# Editing a helical minibinder against aminopeptidase 2

Target, aminopeptidase 2 from Negativicutes (possibly a single domain of it): MNSDDPIEAWNEHNNNISKNLNFLNSNKLKKLHYKNSIGTDLTIELPEDHIWLGGSEKCAAGIEFNANMPTEEVYTLPKKTGINGTVVSSKPLSYGGNLIDDFSLTFKDGKVIDFTAKDGFETLKKLLDSDDGAKYLGEVALVPYDSPISNSNLIFYNTLFDENAACHLAFGKAYPTCIINGENLSDSELSKKGANDSIIHVDFMIGTKDLDIIGYTEDNTEIKIFTSGNWAF

Starting binder, 81 residues: GESARELDELADAAERALLARQIQRLAVGLMIAIYYVVKGGSPNAEEAIAELLEAFLERVREATEHFERRVRRRRARRRAQ

Co-folded model of the target and the binder:
């Protein structure tokens, strides 16, 4: 619920992020299934030891903010070899000063095996040819379609906010922090736990107003994560 | 040959890309927090914004230190191999 009181809206925003993180982390999800009307039908497995990150440290003073800086998103890593299906971009991707638009990727066992683009096909090919890891994903990020940025009706001259206004994935290197004790693990140990490695880390937007995401627990329980582009819980 | 130096430079670039993304996340959080402080019309808005800026800088410092530790650990492990 959007609040007319900005302080209430801020507190609700922070509470919702924390609630979503706790829900995702407590349910031990092993797999996500993405589906929408523009052609996305994608399964993403998650490492056994994954952690969802994001949110904020609580603002201590309410009205007198000793505030944390919440992100718009919660994110983790995919299992490098656990991505199968097709994903369709929802916004242009800027890479190396060039635009890649209306593109899709098809994955088998984590690897991009086919791709299309109406604009910027050669740029997308160069991105994917950066190294072997560039053909795999390293990040899964969830942002509701009706986020505070999307609902602010503000005009931004910088794409920074636009890139954080919808669900996205990232080509390439995974964050070690998304694995339990991952900061202390070697590259080989991280790889054994399913983390991708690459010389790149490049986000691309996939969120749409009708995106549905179903999560599966280790016990094979289905949990609705997103319904119609927003949190289902 | 010189491929070891090239591998270090490429691996550093990957770590730097992760750092840049983390700083981007912090910057978005800062801007959202400032937006709510200003929109709320708080009589102590200047103090609240100053606290937000200090927290942002602290988080950036922490992220940068983490990045530097990752770089040092990777290079130490490679030399040991």

The target site included acidic residues (Glu73, Glu139, Glu183, Asp203), aromatic ones (Trp10, Tyr75, Phe161, Tyr175) and loops carrying Met69, Lys173 and Ile199. All structures and binding outcomes here were computed, and none was measured experimentally.

The starting binder could not be placed on the target with confidence. Each step edited the incumbent, the best design up to that point.

## Step 1: A14G and L18D

Against the target, A14G and L18D made for a worse predicted binder. Both sat in the first helix, where glycine and aspartate tend to be destabilizing. Neither design had a reliable pose, so contacts could not explain the loss, and the start remained the incumbent.

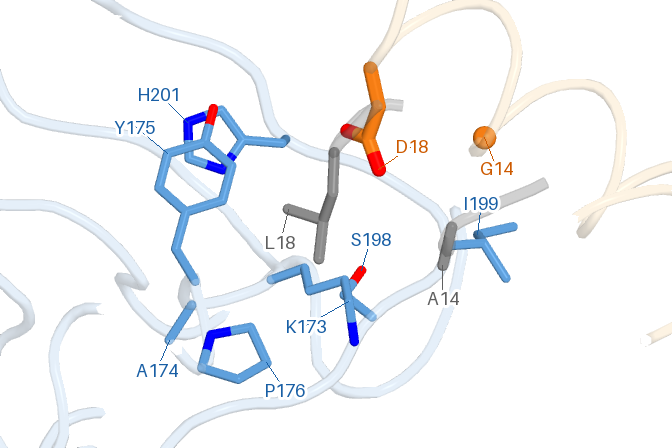
L18D and A14G near target Lys173, Tyr175 and His201, with old side chains gray, new ones orange and target residues blue. Each close-up shows one of several predicted models, with close polar atoms joined by dashes; the text counts only contacts that most of the models share.

## Step 2: L18I, Y36W and F56V

In predicted binding, L18I, Y36W and F56V left the binder inferior to the incumbent. They put a β-branched residue in each helix and enlarged the ring at binder position 36. The placement was still too uncertain to interpret, and the edits were dropped.

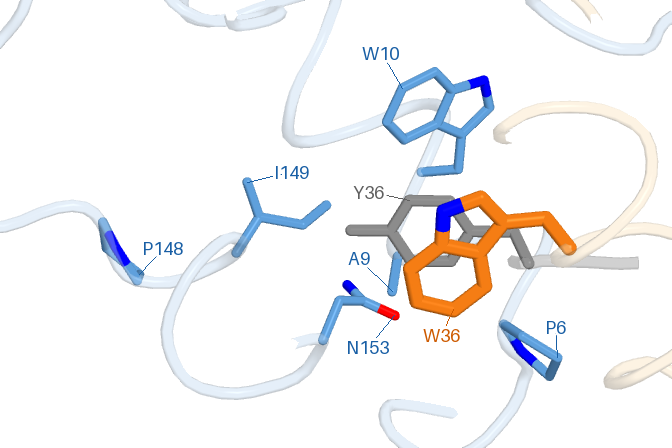
Y36W beside target Pro6, Trp10 and Ile149.

## Step 3: V28T, E51L, E58A and H66R

When V28T, E51L, E58A and H66R were applied, contact with the target was predicted to strengthen, and a credible pose emerged. In the first helix, Thr28 lay against target Thr71 and Phe161 and hydrogen-bonded to Asn164, which valine's side chain could not do. In the second, Leu51 met target Ile63, Arg66 formed a salt bridge with target Glu183, and Ala58 had no lasting contact.

Removing two glutamates and adding an arginine plausibly suited the acidic site, though no edit was isolated. All four were carried forward.

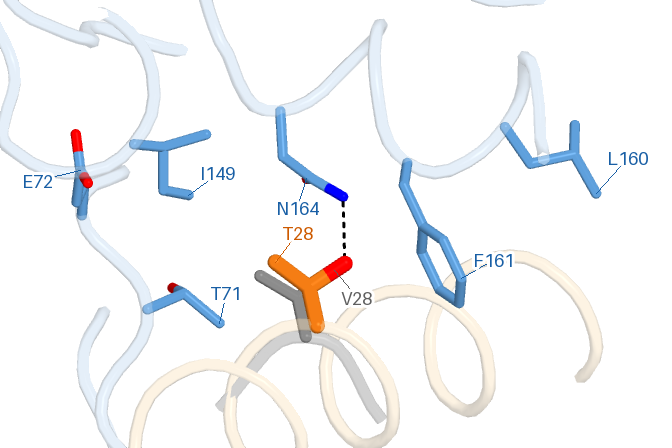
V28T among target Thr71, Phe161 and Asn164.

## Step 4: R25E, A33G and E47D

Against the target, R25E, A33G and E47D made for a far worse predicted binder, with no reliable pose. Binder Arg25 had bridged target Glu73 and Glu139, rested on Tyr75 and hydrogen-bonded to Tyr175. Reversing its charge between two carboxylates was the likeliest cause. Glycine also removed the methyl that binder Ala33 had set against target Trp10, while Glu47 had held no persistent contact. The incumbent stayed.

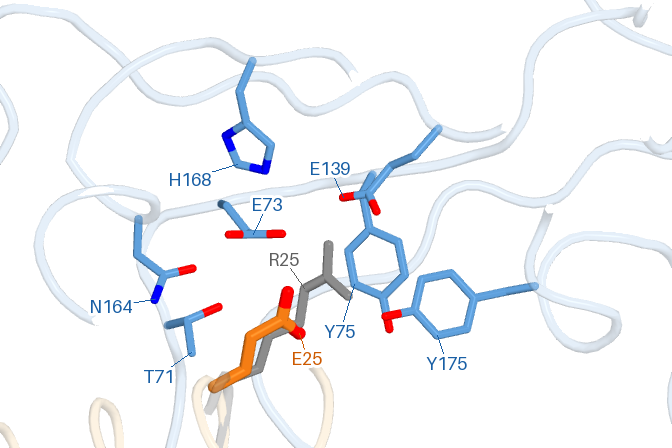
R25E, overlaid on the earlier design's pose, near target Glu73, Tyr75, Glu139 and Tyr175.

## Step 5: L10R, A13I and Y36L

In predicted binding, L10R, A13I and Y36L made the binder superior to the incumbent. Arg10 kept leucine's contact with target Ile199 and added a salt bridge to Asp131. Ile13 settled against the same Ile199, which alanine had only grazed. Leu36 gave up tyrosine's packing on target Trp10, merely brushing it and Pro6, and binder Arg70 gained a hydrogen bond to the backbone of target Glu183. The gains apparently outweighed the lost packing, and all three edits were kept.

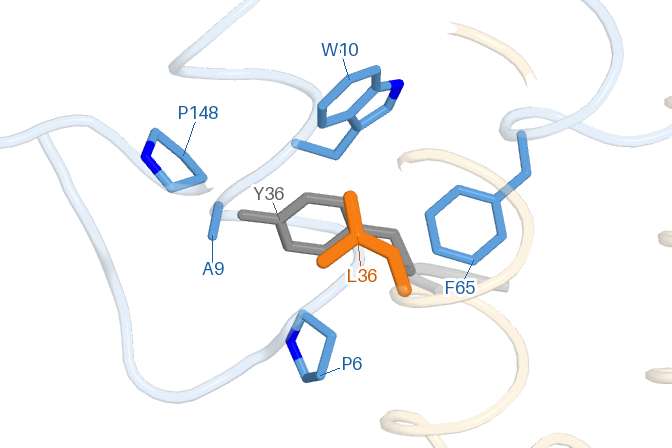
Y36L beside target Pro6 and Trp10.

## Step 6: Q24E, G40A and L52F

When Q24E, G40A and L52F were applied, predicted binding persisted about unchanged. Glu24 lost glutamine's contact with target Leu160, and Ala40 lost glycine's faint touch on target Pro6. Phe52 traded leucine's partner, target Met69, for Ile7, Trp10 and Phe65. Binder Ala48 reached target Ile7, but binder Thr28 lost its hydrogen bond. Gains and losses may have cancelled, and the incumbent stood.

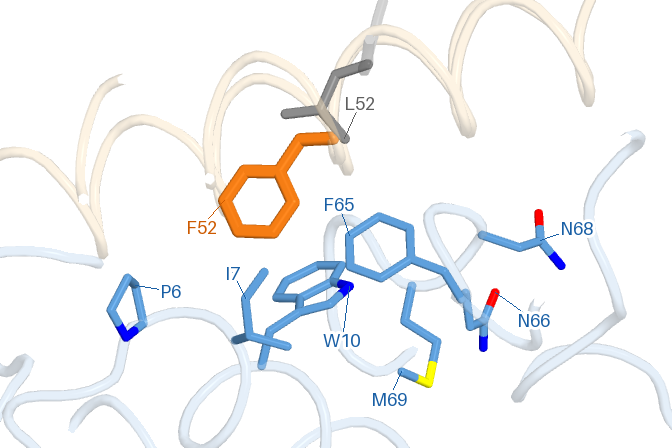
L52F among target Ile7, Trp10, Phe65 and Met69.

## Step 7: L52Y and E62A

Against the target, L52Y and E62A made for an essentially unchanged predicted binder. Tyr52 left target Met69 for Trp10 and hydrogen-bonded to the backbone of Pro6. Ala62, replacing an unengaged glutamate, grazed target Glu57 and Cys59.

The second helix gained contacts, including a salt bridge from Arg66 to target Glu57. The first lost some, including those of Arg21 with target Glu73 and Met31 with target Phe161. This looked like a trade between helices, and neither edit was kept.

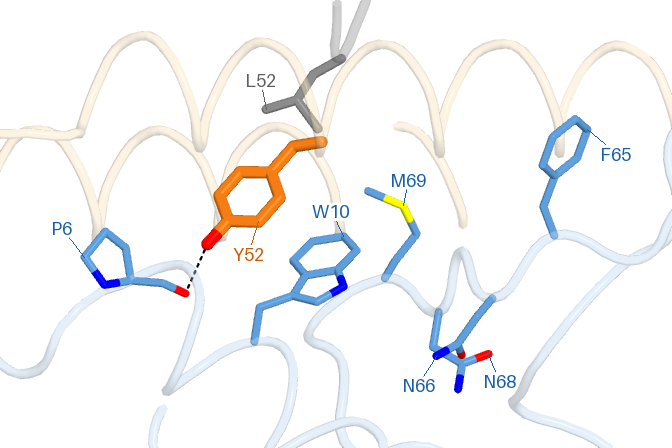
L52Y near target Pro6, Trp10 and Met69.

## Step 8: L18N, R73G and R74K

In predicted binding, L18N, R73G and R74K left the binder far inferior to the incumbent, and its placement became uncertain. Binder Leu18 had nestled against target Lys173, Ala174, Tyr175 and His201, a surface probably ill suited to polar asparagine. Glycine removed the side chain of binder Arg73, which had hydrogen-bonded to target Asn184 and the Glu183 backbone. Lysine at least kept the charge with which binder Arg74 had bridged target Asp187. Blame could not be divided, and all three were discarded.

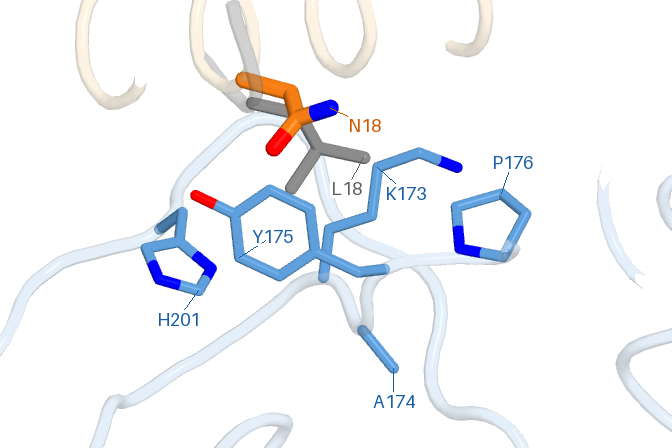
L18N, overlaid on the earlier design's pose, near target Lys173, Tyr175 and His201.

## Step 9: L52Y and A55L

When L52Y and A55L were applied, predicted binding held roughly level. Leu55 reached target Ala67, Asn68 and Met69, where alanine had only brushed Met69. Tyr52 had just glancing contact with that loop, in place of leucine's packing on Met69, and binder Thr28 lost its hydrogen bond. One second-helix residue seemed to take over from another, and the incumbent remained.

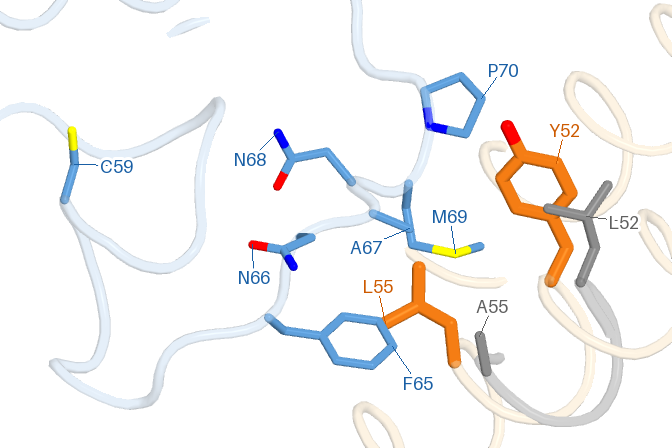
L52Y and A55L along target Ala67, Asn68, Met69 and Pro70.

## Step 10: A14G, Y35A and A55L

Against the target, A14G, Y35A and A55L made for a better predicted binder. Leu55, this time alongside Leu52, lay against target Cys59 and Ala67. Gly14 gave up alanine's packing on target Lys173, but neighboring binder Glu15 gained a salt bridge to that lysine, perhaps because there was more room. Position 35 had no steady partner before or after.

Binder Leu36 also reached target Leu154, while binder Arg21 and Arg25 lost packing on target Tyr175 and Thr28 lost its hydrogen bond. All three edits were kept, although A14G had been part of a losing pair in step 1.

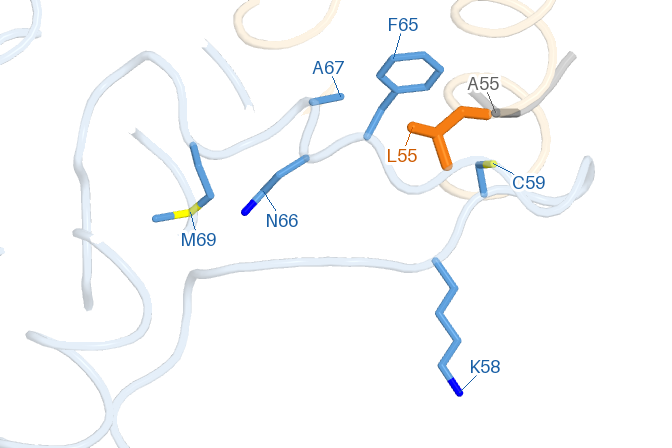
A55L near target Cys59, Ala67 and Met69.

## Step 11: R10F, A17L and L18F

In predicted binding, R10F, A17L and L18F left the binder far inferior to the incumbent, without a dependable pose. In the first helix, Arg10 had rested on target Ile199, Ala17 on Ile200, and Leu18 on the surface around Tyr175. Enlarging two adjacent contact residues may have crowded a close fit, and R10F also removed a positive charge. None was kept.

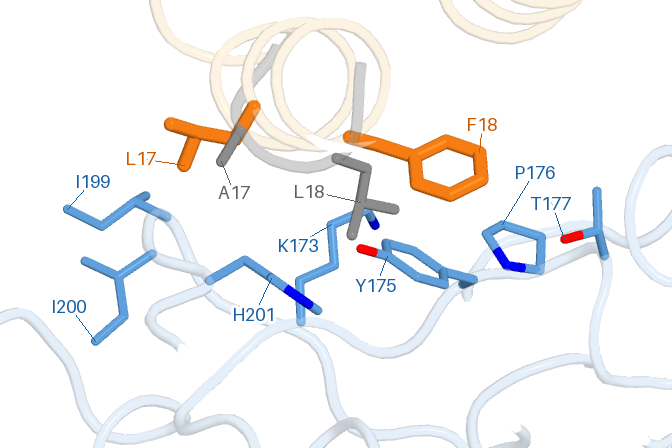
L18F and A17L near target Tyr175, Ile200 and His201.

## Step 12: Q22E, G40A and L51M

When Q22E, G40A and L51M were applied, predicted binding stayed about the same. Glu22 lost glutamine's hydrogen bond to target Tyr75 and most of its contact with Tyr175. Met51 skimmed target Ala60, whereas leucine had lain against Ile63. Ala40 gained target Ile7, and binder Ile32 lost target Phe161. The lost contacts appeared dispensable or compensated, and the incumbent stayed.

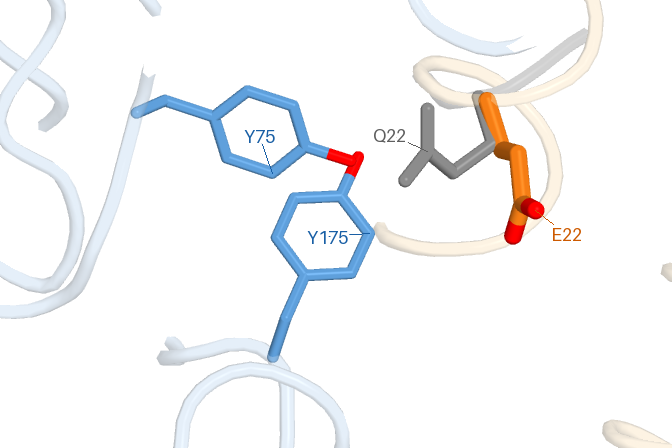
Q22E beside target Tyr75 and Tyr175.

## Step 13: R25V, I32V and A35D

Against the target, R25V, I32V and A35D made for a far worse predicted binder, in a shifted pose. Val25 touched target Pro70 but lost arginine's salt bridges to Glu73 and Glu139 and its hydrogen bond to Tyr175. Val32 kept target Phe161 while exchanging Pro70 for Tyr157. Asp35 brought a charge to the edge of target Phe156 and Tyr157, and binder Leu52 lost contact with target Trp10.

Taken with step 4, this suggested that position 25 needed arginine's charge and reach. The edits were dropped.

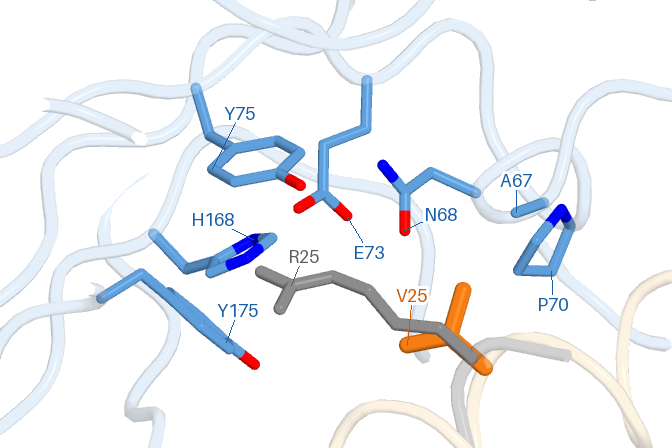
R25V near target Pro70, Glu73, Tyr75 and Tyr175.

## Step 14: L18V, R66E and R73S

In predicted binding, L18V, R66E and R73S left the binder inferior to the incumbent. The shorter Val18 kept leucine's partners except target Ala174. Glu66 lost the salt bridge to target Glu183, and Ser73 lost arginine's hydrogen bonds to the Glu183 backbone and Asn184. Binder Arg69 picked up a bond to that backbone, apparently too little to compensate, and the incumbent stood.

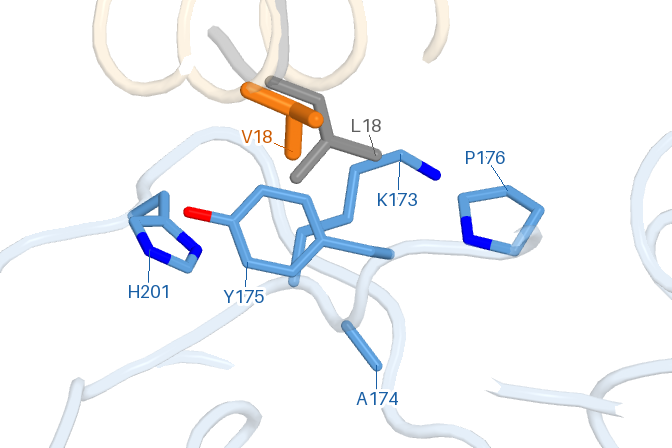
L18V against target Lys173, Ala174, Tyr175 and His201.

## Step 15: R21W and R59L

When R21W and R59L were applied, contact with the target was predicted to weaken. Trp21 lay along target His201, Val202 and Asp203 and hydrogen-bonded to the His201 backbone, but lost arginine's salt bridges to Glu73 and Asp203. Leu59 left target Glu57 and only brushed Ala67 and Met69, while binder Glu15 lost packing on target Lys173. Nonpolar bulk seemed a poor substitute for positive charge here, and neither edit was kept.

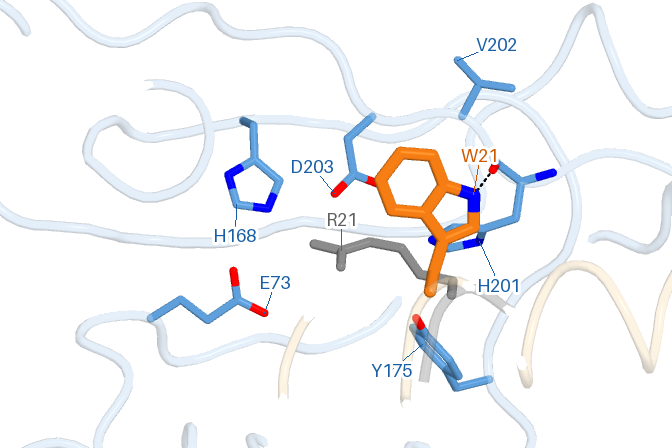
R21W near target Glu73, His201 and Asp203.

## Step 16: E15D and K39A

Against the target, E15D and K39A made for a better predicted binder. Asp15 kept the salt bridge to target Lys173 with less packing, and no longer sat near target Asp187, which may have relieved repulsion. Ala39 lightly touched target Leu154, where lysine had found no steady partner. Binder Arg70 regained its hydrogen bond to the backbone of target Glu183. Both edits were carried forward.

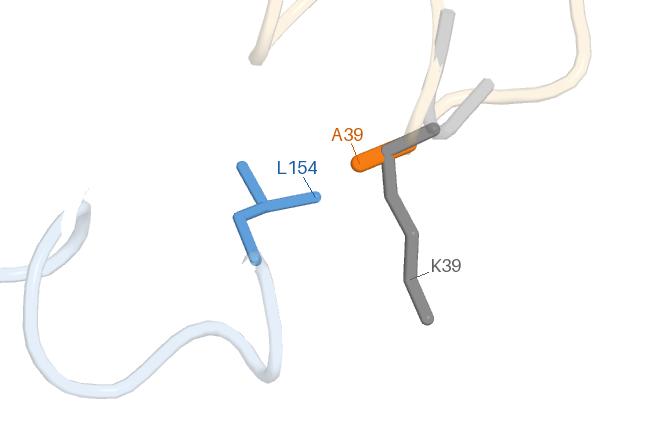
K39A beside target Leu154, with the old binder overlaid on the new pose.

## Step 17: L30P, F56Y and R69S

In predicted binding, L30P, F56Y and R69S left the binder inferior to the incumbent. Pro30 still met target Met69, as leucine had, but proline lacks a backbone NH and may have distorted the first helix. Tyr56 lost phenylalanine's slight touch on Met69, and Ser69 lost arginine's salt bridge to target Glu183. Binder Met31 also left target Phe161, and binder Arg73 lost its bond to target Asn184. The edits were discarded.

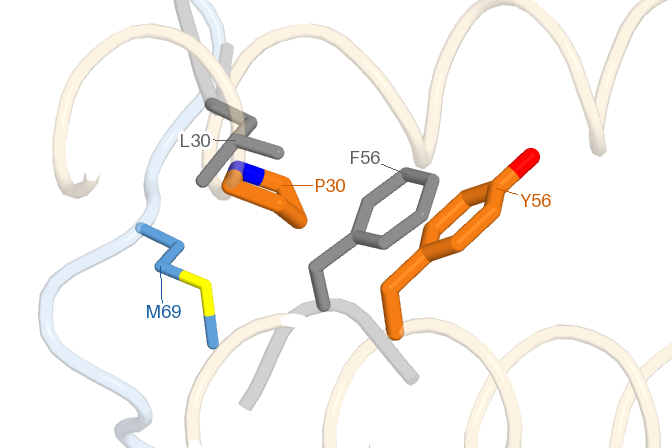
L30P and F56Y near target Met69.

## Step 18: L18N, R21A and R25E

When L18N, R21A and R25E were applied, contact with the target was predicted to weaken sharply, and the pose moved. Asn18 retained only target Tyr175, Ala21 lost the salt bridges to target Glu73 and Asp203, and Glu25 faced Glu73 with a like charge. Binder Arg59 found target Phe65, but binder Ala33 and Arg70 lost contacts with target Trp10 and Glu183. Disrupting three neighbors on one helix face probably unseated the binder, and the incumbent stayed.

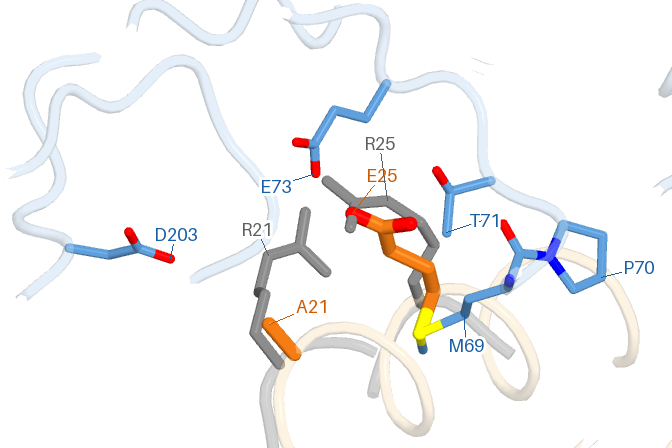
R25E and R21A near target Glu73 and Asp203, with the old binder overlaid on the new pose.

## The resulting design

The best design came from step 16 and combined the edits of steps 3, 5, 10 and 16. It had a confidently modelled interface and was predicted to bind far better than the start.

Final binder: GESARELDERADIGDRALLARQIQRLATGLMIAIALVVAGGSPNAEEAIALLLELFLARVREATERFERRVRRRRARRRAQ

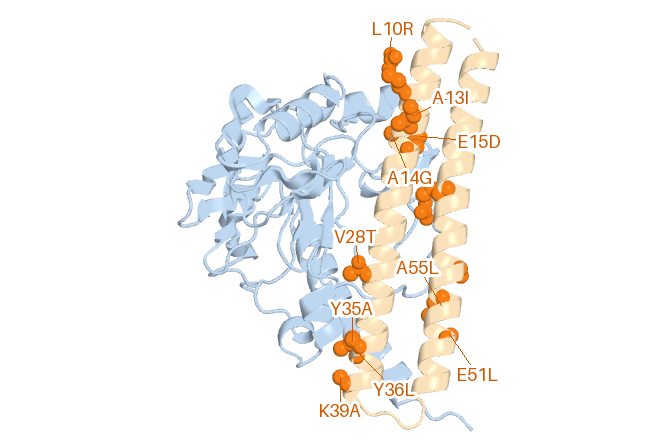
The whole final complex, with the target pale blue, the binder pale orange and side chains that differ from the start as orange spheres.

## What the target wanted

Because edits came in groups, lessons about single positions remained inferences. The predictions most clearly favored three first-helix residues: Arg25 for target Glu73 and Glu139, Arg21 for target Glu73 and Asp203, and Leu18 against target Lys173, Ala174, Tyr175 and His201. Every variant that replaced any of them fared worse, whether the substitute was polar or hydrophobic.

They also favored a basic second helix, with Arg66, Arg69, Arg70, Arg73 and Arg74 engaging the target from Glu183 to Asp187. A short acid at binder position 15 suited target Lys173.

Nonpolar residues completed the modelled interface: binder Ile13 and Ala17 on target Ile199 and Ile200, binder Leu30 and Leu55 on target Met69, binder Met31 and Ile32 on the patch around target Phe156 and Tyr157, and binder Ala33 on target Trp10. Aromatics at binder position 52 brought no net gain, and the hydrogen bond from binder Thr28 came and went without tracking the outcome.

The predictions disfavored acids at binder positions 25 and 66, extra bulk at 17 and 18, proline within the first helix, and trading the salt-bridging arginines for uncharged side chains.